# A two-helix minibinder against LDOC1-like protein from Bombina bombina

Target sequence: MDPADLPTVVYNLSQRVDQLSQGLRELQIQNDNLKAIIKDSTPEPQVSLPEKFSGDRSTYRQFKNACNLLFLMRPKTYNTERIKVMTVISFLRGEARTWADLLFENDEPVLGSLSGFLYLNEPSI

Starting binder, 65 residues: VSVSELEEMEKKLRILKRLLQELQEVNREIAASPGGPPTRELLERQEELFAEAQRVFREVEEAAQ

Folding the sequences together gives this model.
């Protein structure tokens, strides 16, 4: 490595550390929410989980509807927009997951809005 | 900071990203059935993953000093 490149490399690594630190903090918040729900004596109904989605346009509407149904039926478990988006990302595979991971690593503002996140991935009509 | 130290930091960041992805999966499984049969094992795995992620994160912070 060229010594002249060292400041840029250090800066980029620092930014990645900050992004991953934010990701860990968000997962800790989700973890605390789940533990509180487990202590709650009023369980939510079980709902079939969406099948994982890899980016096939022919199944996107079905995937989106399955996610929305899950959130509608379990509002205590999925009680923030960010938790809903993180949950959708956990159902993604392939290129869809690769793009979502990039948004997550960059802490993009769209991660704070389920409708915004789903619109970003919606096929053009 | 040496080239080998930067390469080691990058390896640790890749490990950290993988641990966060595993945490997402564990949290998703717990959320699917809170208090269901595998919940105790999933909570134990979650604690292990958080502890490992925090350890790796601290190592990255120390290397950046």
């Amino acid at each position: 490595m060229d010594p002249a490149d060292l400041p840029t490399v250090v800066y980029n690594l620092s930014q990645r550390v900050d992004q991953l630190s934010q990701g860990l903090r968000e997962l800790q918040i989700q973890n605390d929410n789940l533990k509180a729900i487990i202590k709650d004596s009023t369980p939510e109904p079980q709902v079939s989980l969406p099948e994982k989605f890899s980016g096939d346009r022919s199944t996107y509407r079905q995937f989106k509807n399955a996610c929305n149904l899950l959130f509608l039926m379990r509002p205590k478990t999925y009680n923030t927009e960010r938790i809903k988006v993180m949950t959708v990302i956990s159902f993604l595979r392939g290129e869809a997951r690769t793009w979502a991971d990039l948004l997550f690593e960059n802490d993009e503002p769209v991660l704070g809005s389920l409708s915004g996140f789903l619109y970003l991935n919606e096929p053009s009509i | 900071v040496s080239v080998s130290e930067l390469e080691e930091m990058e390896k640790k960041l890749r490990i950290l990203k993988r641990l966060l992805q595993e945490l997402q999966e564990v949290n998703r499984e717990i959320a699917a059935s809170p208090g269901g049969p595998p919940t105790r094992e999933l909570l134990e795995r979650q604690e292990e993953l958080f502890a490992e992620a925090q350890r790796v994160f601290r190592e990255v912070e120390e290397a950046a000093q």

The site centers on a long helix near the target's N-terminus. Target L6, V10, L13, V17, L20, L24, L27, L34 and I38 form a hydrophobic stripe, bordered by polar R16, Q28, Q30, N31 and K35. The starting binder lays two helices along this stripe and also reaches more distant target residues, including R74, R97 and E105. All structures and binding changes here are computed, not measured in the lab.

## The binder's loop and first helix

Round 1 changes P to F at position 34. Against the starting design, predicted binding is weaker. Binder P34 sits in the loop between the helices, resting on target I37 and R74. The variant has no reliable pose, so its contacts are unknown. Proline may help shape the turn, or an aromatic ring may fit poorly here.

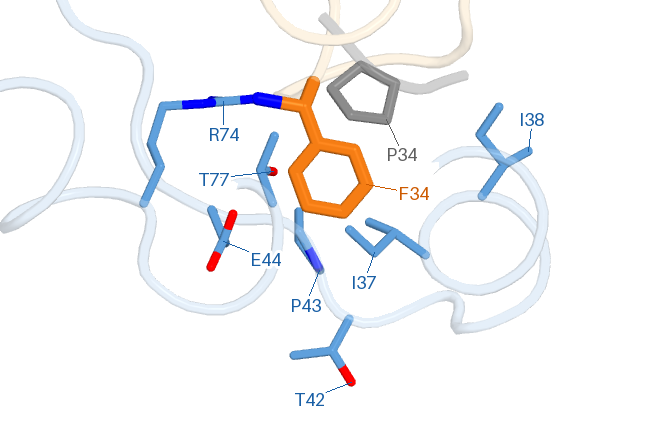
P to F at position 34 near target I37 and R74, with the old side chain gray, the new one orange and target residues blue. Each close-up shows one of several predicted models, with close polar atoms joined by dashes; only those that persist from model to model count as bonds in the text.

Round 2 changes L to W at position 13, K to R at 17, Q to F at 24 and A to Q at 31. The prediction suggests much poorer binding. Before the edits, binder L13 lies against target R16, V17 and L20, and binder K17 pairs with target E105. Binder Q24 and the backbone of A31 hydrogen-bond to target R97 and R74, respectively. No dependable pose remains. Tryptophan may crowd the stripe, but the four edits cannot be separated.

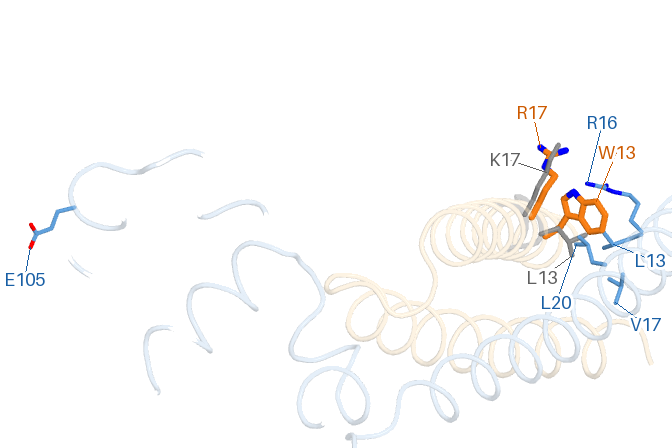
L to W at 13 and K to R at 17, with target R16, V17, L20 and E105.

Round 3 changes V to P at position 1, L to S at 20, Q to K at 24 and P to I at 34. This variant is predicted to bind worse, and its placement is uncertain. Binder L20 originally covers target L20, L24 and L27, which a small, polar serine could hardly do. Lysine at 24 could also repel target R97. Both explanations are inferences, and the starting design remains the current lead.

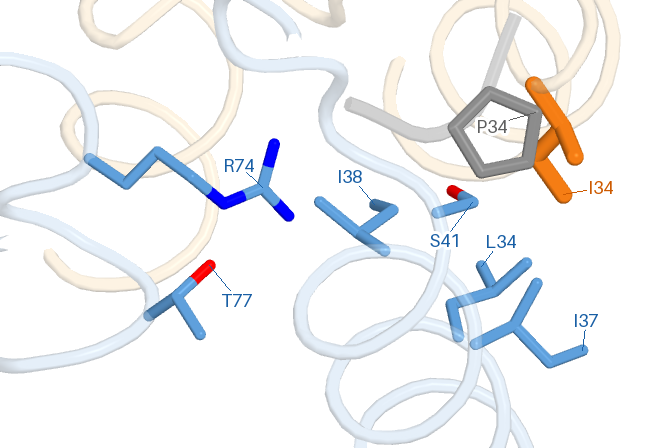
P to I at 34, with target L34, I37, I38 and R74.

## Along the target's hydrophobic stripe

Round 4 changes F to L at position 57. With leucine in place, predicted binding rises. On the second helix, binder F57 contacts target V17 and S21. Leucine keeps only S21, while binder A53 gains contact with target L24. The smaller side chain may let the helices settle together more comfortably. This variant becomes the current lead.

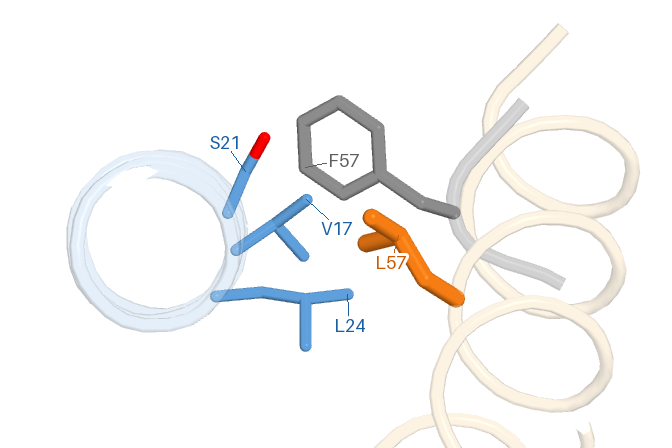
F to L at 57, with target V17, S21 and L24.

Round 5 changes L to A at position 6, R to N at 14, K to E at 17 and A to M at 64. Taken together, these edits are expected to tighten binding. Binder R14 has no steady partner, and K17 by now only grazes target L20. Their replacements both engage target R16, N14 through a hydrogen bond and E17 through a salt bridge. Removing two positive charges near an arginine and adding a negative one plausibly helps.

Binder M64 reaches target S14 and V17, where alanine has no steady contact. Binder A6 gives up leucine's packing on target V10 and L13, while binder V1 picks up V10. No single edit can take the credit, and all four carry forward.

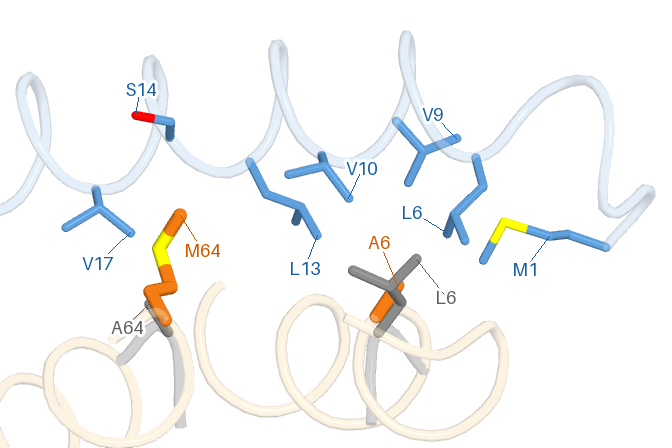
L to A at 6 and A to M at 64, with target L6, V10, L13, S14 and V17.

Round 6 changes S to N at position 2, L to M at 20 and P to I at 34. Once these are introduced, the modelled binder is neither tighter nor weaker. Position 2 still just brushes target L6, and binder M20 covers the same patch as leucine: target L20, G23, L24 and L27. Binder I34 adds target I38 and T77, but binder I30 loses I38. Proline at 34 is evidently dispensable in this combination. The current lead stays.

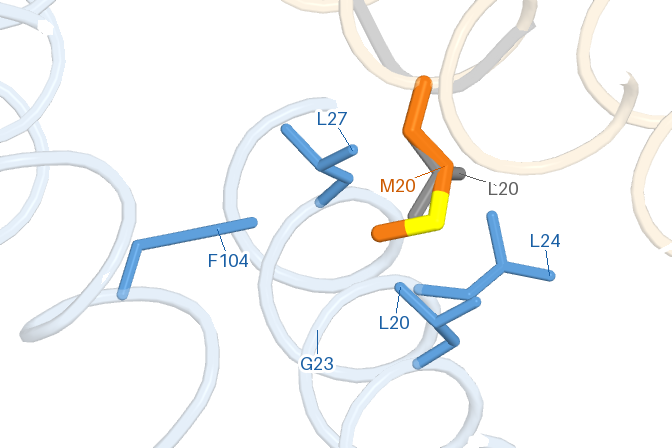
L to M at 20, with the old binder laid onto the new pose beside target L20, G23, L24 and L27.

Round 7 changes L to M at position 20, L to N at 23 and E to D at 47. Against the current lead, predicted binding is stronger. Binder L23 hardly reaches the target, whereas N23 rests on target L27 and hydrogen-bonds to target N31. Binder N27 gains a bond to N31 too. Binder M20 holds target G23, L24 and L27, and binder D47 keeps the salt bridge to target K35. The added pairing between amides is a plausible cause, though no edit is isolated. All three carry forward.

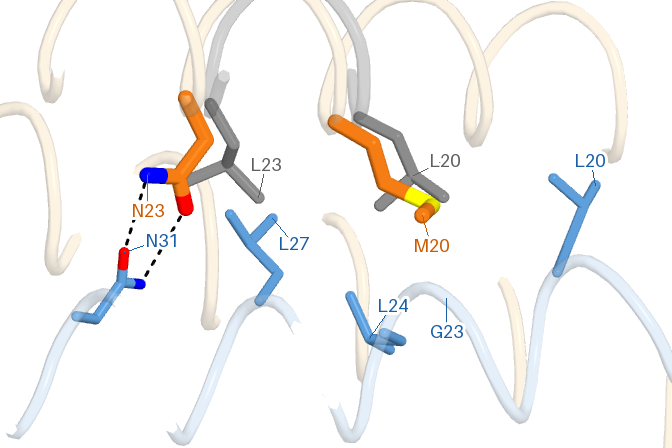
L to M at 20 and L to N at 23, with target G23, L24, L27 and N31.

Round 8 changes S to L at position 2, A to G at 6 and L to R at 16. The prediction points to much poorer binding, with no trustworthy pose. In the current lead, binder S2 and A6 make only glancing contacts, while binder L16 sits on target L20. Arginine would bring charge onto that hydrophobic surface, and glycine tends to loosen a helix. Either could contribute.

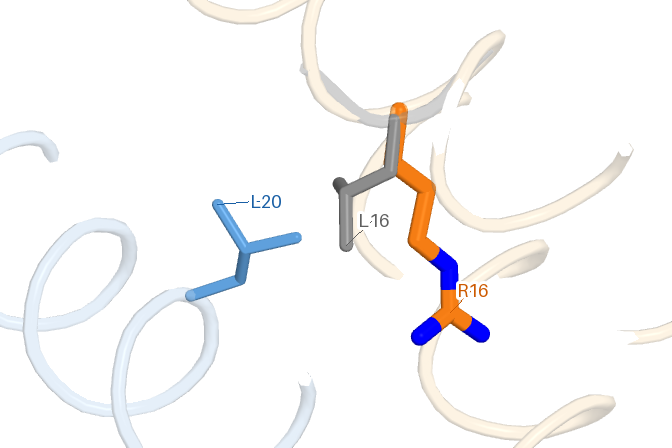
L to R at 16 beside target L20, with the variant laid onto the earlier design's pose.

## The margins and the patch around target Q28

Round 9 changes Q to V at position 54. The variant is predicted to bind about equally and is not kept. Binder Q54 skims target L24 and Q28, and valine skims only L24. Neither appears to contribute much.

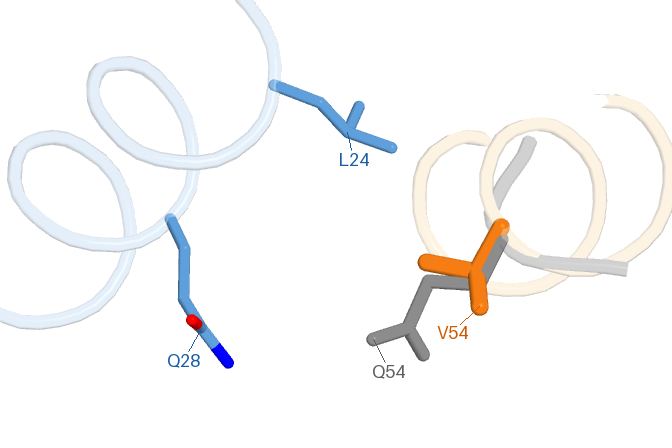
Q to V at 54, with target L24 and Q28.

Round 10 changes V to P at position 1, V to I at 3 and E to L at 61. With these in place, predicted binding stays level. Binder P1 keeps target V10, and binder I3 keeps target M1, P3 and L6. Position 61 remains marginal near target V17, and binder M9 loses target L13. The extra hydrophobic bulk finds no new partner, and the current lead stands.

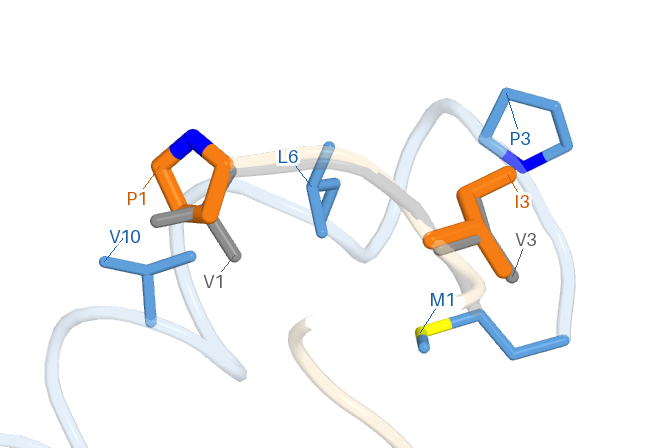
V to I at 3 and V to P at 1, with target M1, P3, L6 and V10.

Round 11 changes F to R at position 50. Taken alone, this edit is expected to weaken binding. Binder F50 spans target L24, L27 and Q28. Arginine hydrogen-bonds to Q28 but leaves both leucines, suggesting that a polar bond does not repay the lost hydrophobic cover.

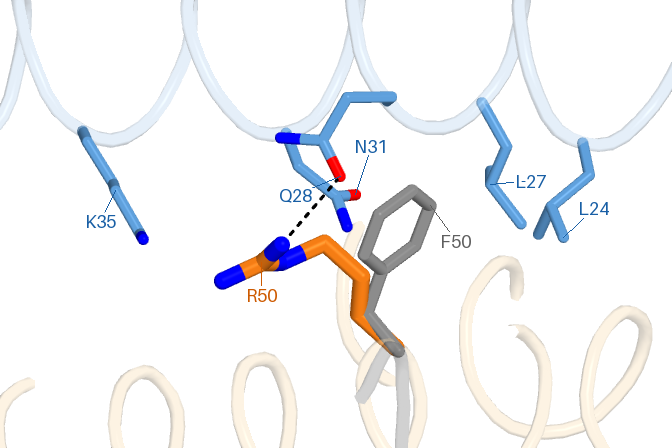
F to R at 50, with target L24, L27 and Q28.

Round 12 changes M to G at position 9, N to Q at 14, N to Y at 27 and Q to R at 46. Once these are introduced, the modelled binder becomes far weaker. Binder G9 loses most of methionine's contact with target L13, and binder Q14 drops the bond to target R16. Binder Y27 still lies on target Q30 and L34 but loses asparagine's bonds to Q30 and N31. Binder N23 loses its bond to N31 as well. Binder R46 bonds to both target amides, apparently without making up for these scattered losses.

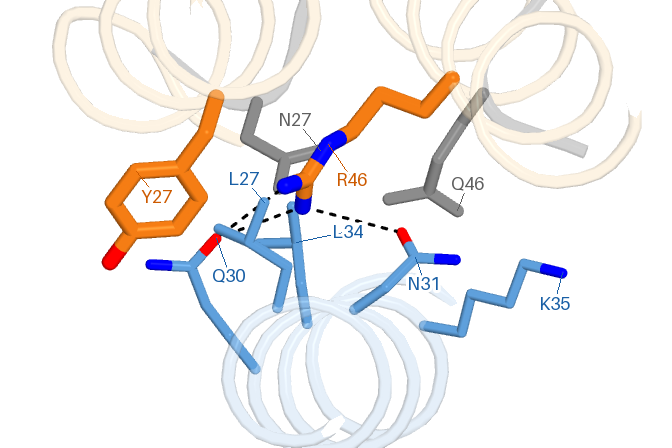
N to Y at 27 and Q to R at 46, with target Q30, N31 and L34.

## The target helix from M1 to I38

Round 13 changes S to V at position 2, L to Y at 13 and D to Y at 47. Against the current lead, predicted binding is far weaker, and no convincing pose emerges. Tyrosine at 47 cannot replace the salt bridge to target K35. As in round 2, an aromatic ring also replaces the binder leucine facing target R16, V17 and L20. That hints at limited room, though position 13 is not tested alone.

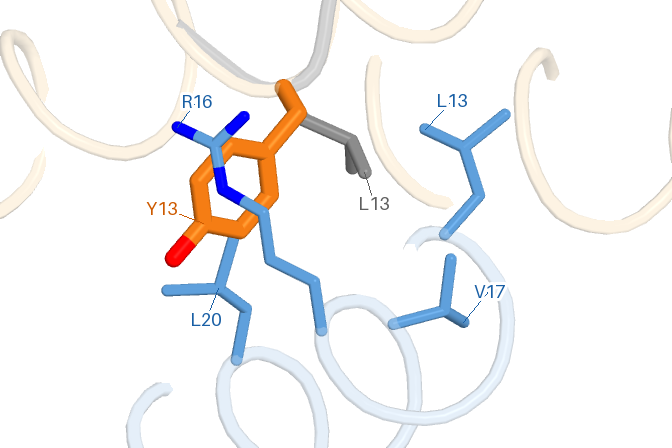
L to Y at 13 near target R16, V17 and L20, with the variant laid onto the earlier design's pose.

Round 14 changes E to A at position 10. The prediction suggests essentially unchanged binding. Binder E10 pairs with target R16 in the starting design, but in the current lead it simply leans on target L13. Alanine grazes both. With binder N14 and E17 serving R16, this glutamate seems optional. The edit is not kept.

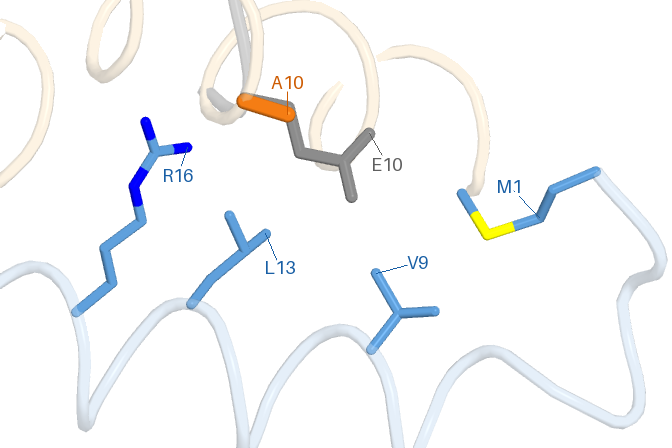
E to A at 10, with target L13 and R16.

Round 15 changes A to T at position 6, N to Y at 23, A to I at 31 and T to A at 39. This variant is predicted to bind much worse. Binder T6 presses on target L6 and L13, while binder V3 loses target P3 and L6 and binder E7 loses its bond to the backbone of target M1. Binder Y23 contacts target N31 without asparagine's hydrogen bond. Binder I31 gains packing on target L34, and A39 largely releases target I38. The new bulk may displace more useful contacts.

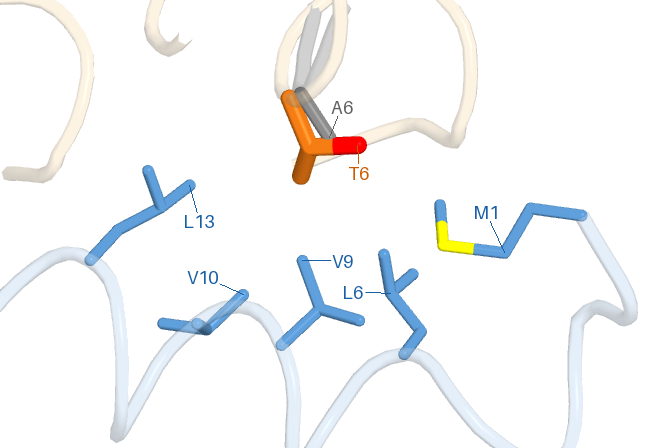
A to T at 6, with the old binder laid onto the new pose beside target M1, L6 and L13.

Round 16 changes E to V at position 7, N to H at 14, Q to M at 24 and F to N at 50. With these in place, predicted binding falls. Binder V7 and H14 lose the hydrogen bonds to target M1 and R16, respectively, and position 24 stays peripheral. Binder N50 gives up phenylalanine's firm contact with target L24, L27 and Q28, although binder Q54 gains a bond to Q28. This agrees with round 11, but the other edits may share the cost.

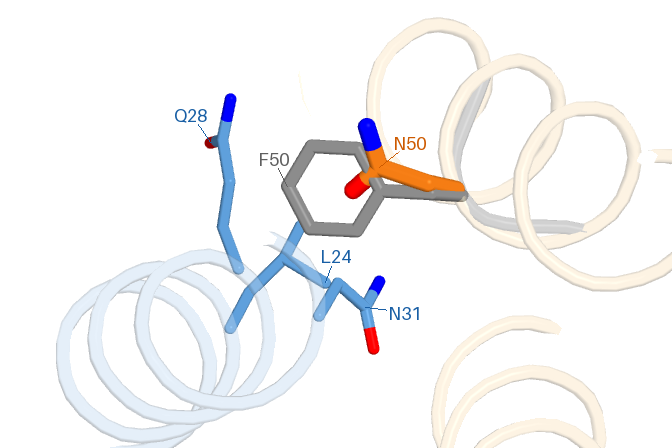
F to N at 50, with the old binder laid onto the new pose beside target L24, Q28 and N31.

Round 17 changes V to P at position 1. On its own, this edit is expected to leave binding about as tight as before. Proline rests on target V10 just as valine does, although binder V3 loses target L6. The tip seems to accept either residue, and the current lead stays.

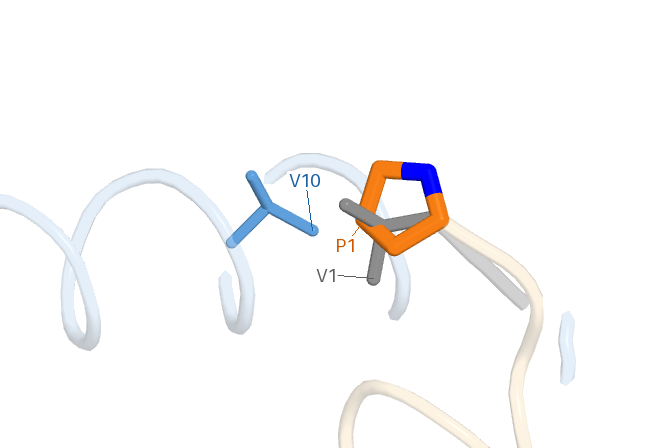
V to P at 1, with target V10.

## The whole interface

The best design is the one from round 7, which also carries the edits of rounds 4 and 5. It has a confidently modelled interface and is predicted to bind far better than the starting design.

Final sequence: VSVSEAEEMEKKLNILERLMQENQEVNREIAASPGGPPTRELLERQDELFAEAQRVLREVEEAMQ

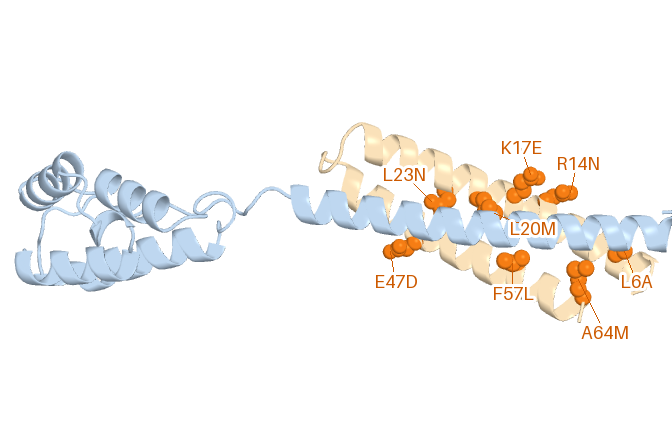
The final complex, with the target pale blue, the binder pale orange and side chains that differ from the start as orange spheres.

The predictions favor continuous hydrophobic cover along the target's long helix. Binder L13, L16 and M20 cover its middle, V3 and M64 its N-terminal portion, and I30 and L43 the far end near target I38. The clearest single-edit evidence favors phenylalanine over arginine at binder position 50, against target L24 and L27, and leucine over phenylalanine at 57.

Beside the stripe, they favor matched polar partners: binder N14 and E17 for target R16, binder N23, N27 and Q46 for target N31, and an acid at binder position 47 for target K35. Binder positions 1, 10 and 54 tolerate the replacements tried.

The predictions disfavor trading hydrophobic cover for a polar bond at position 50. With less certainty, because these edits come in groups, they also argue against aromatic rings at binder positions 13, 23, 27 and 47, arginine at 16, serine at 20 and glycine within the first helix.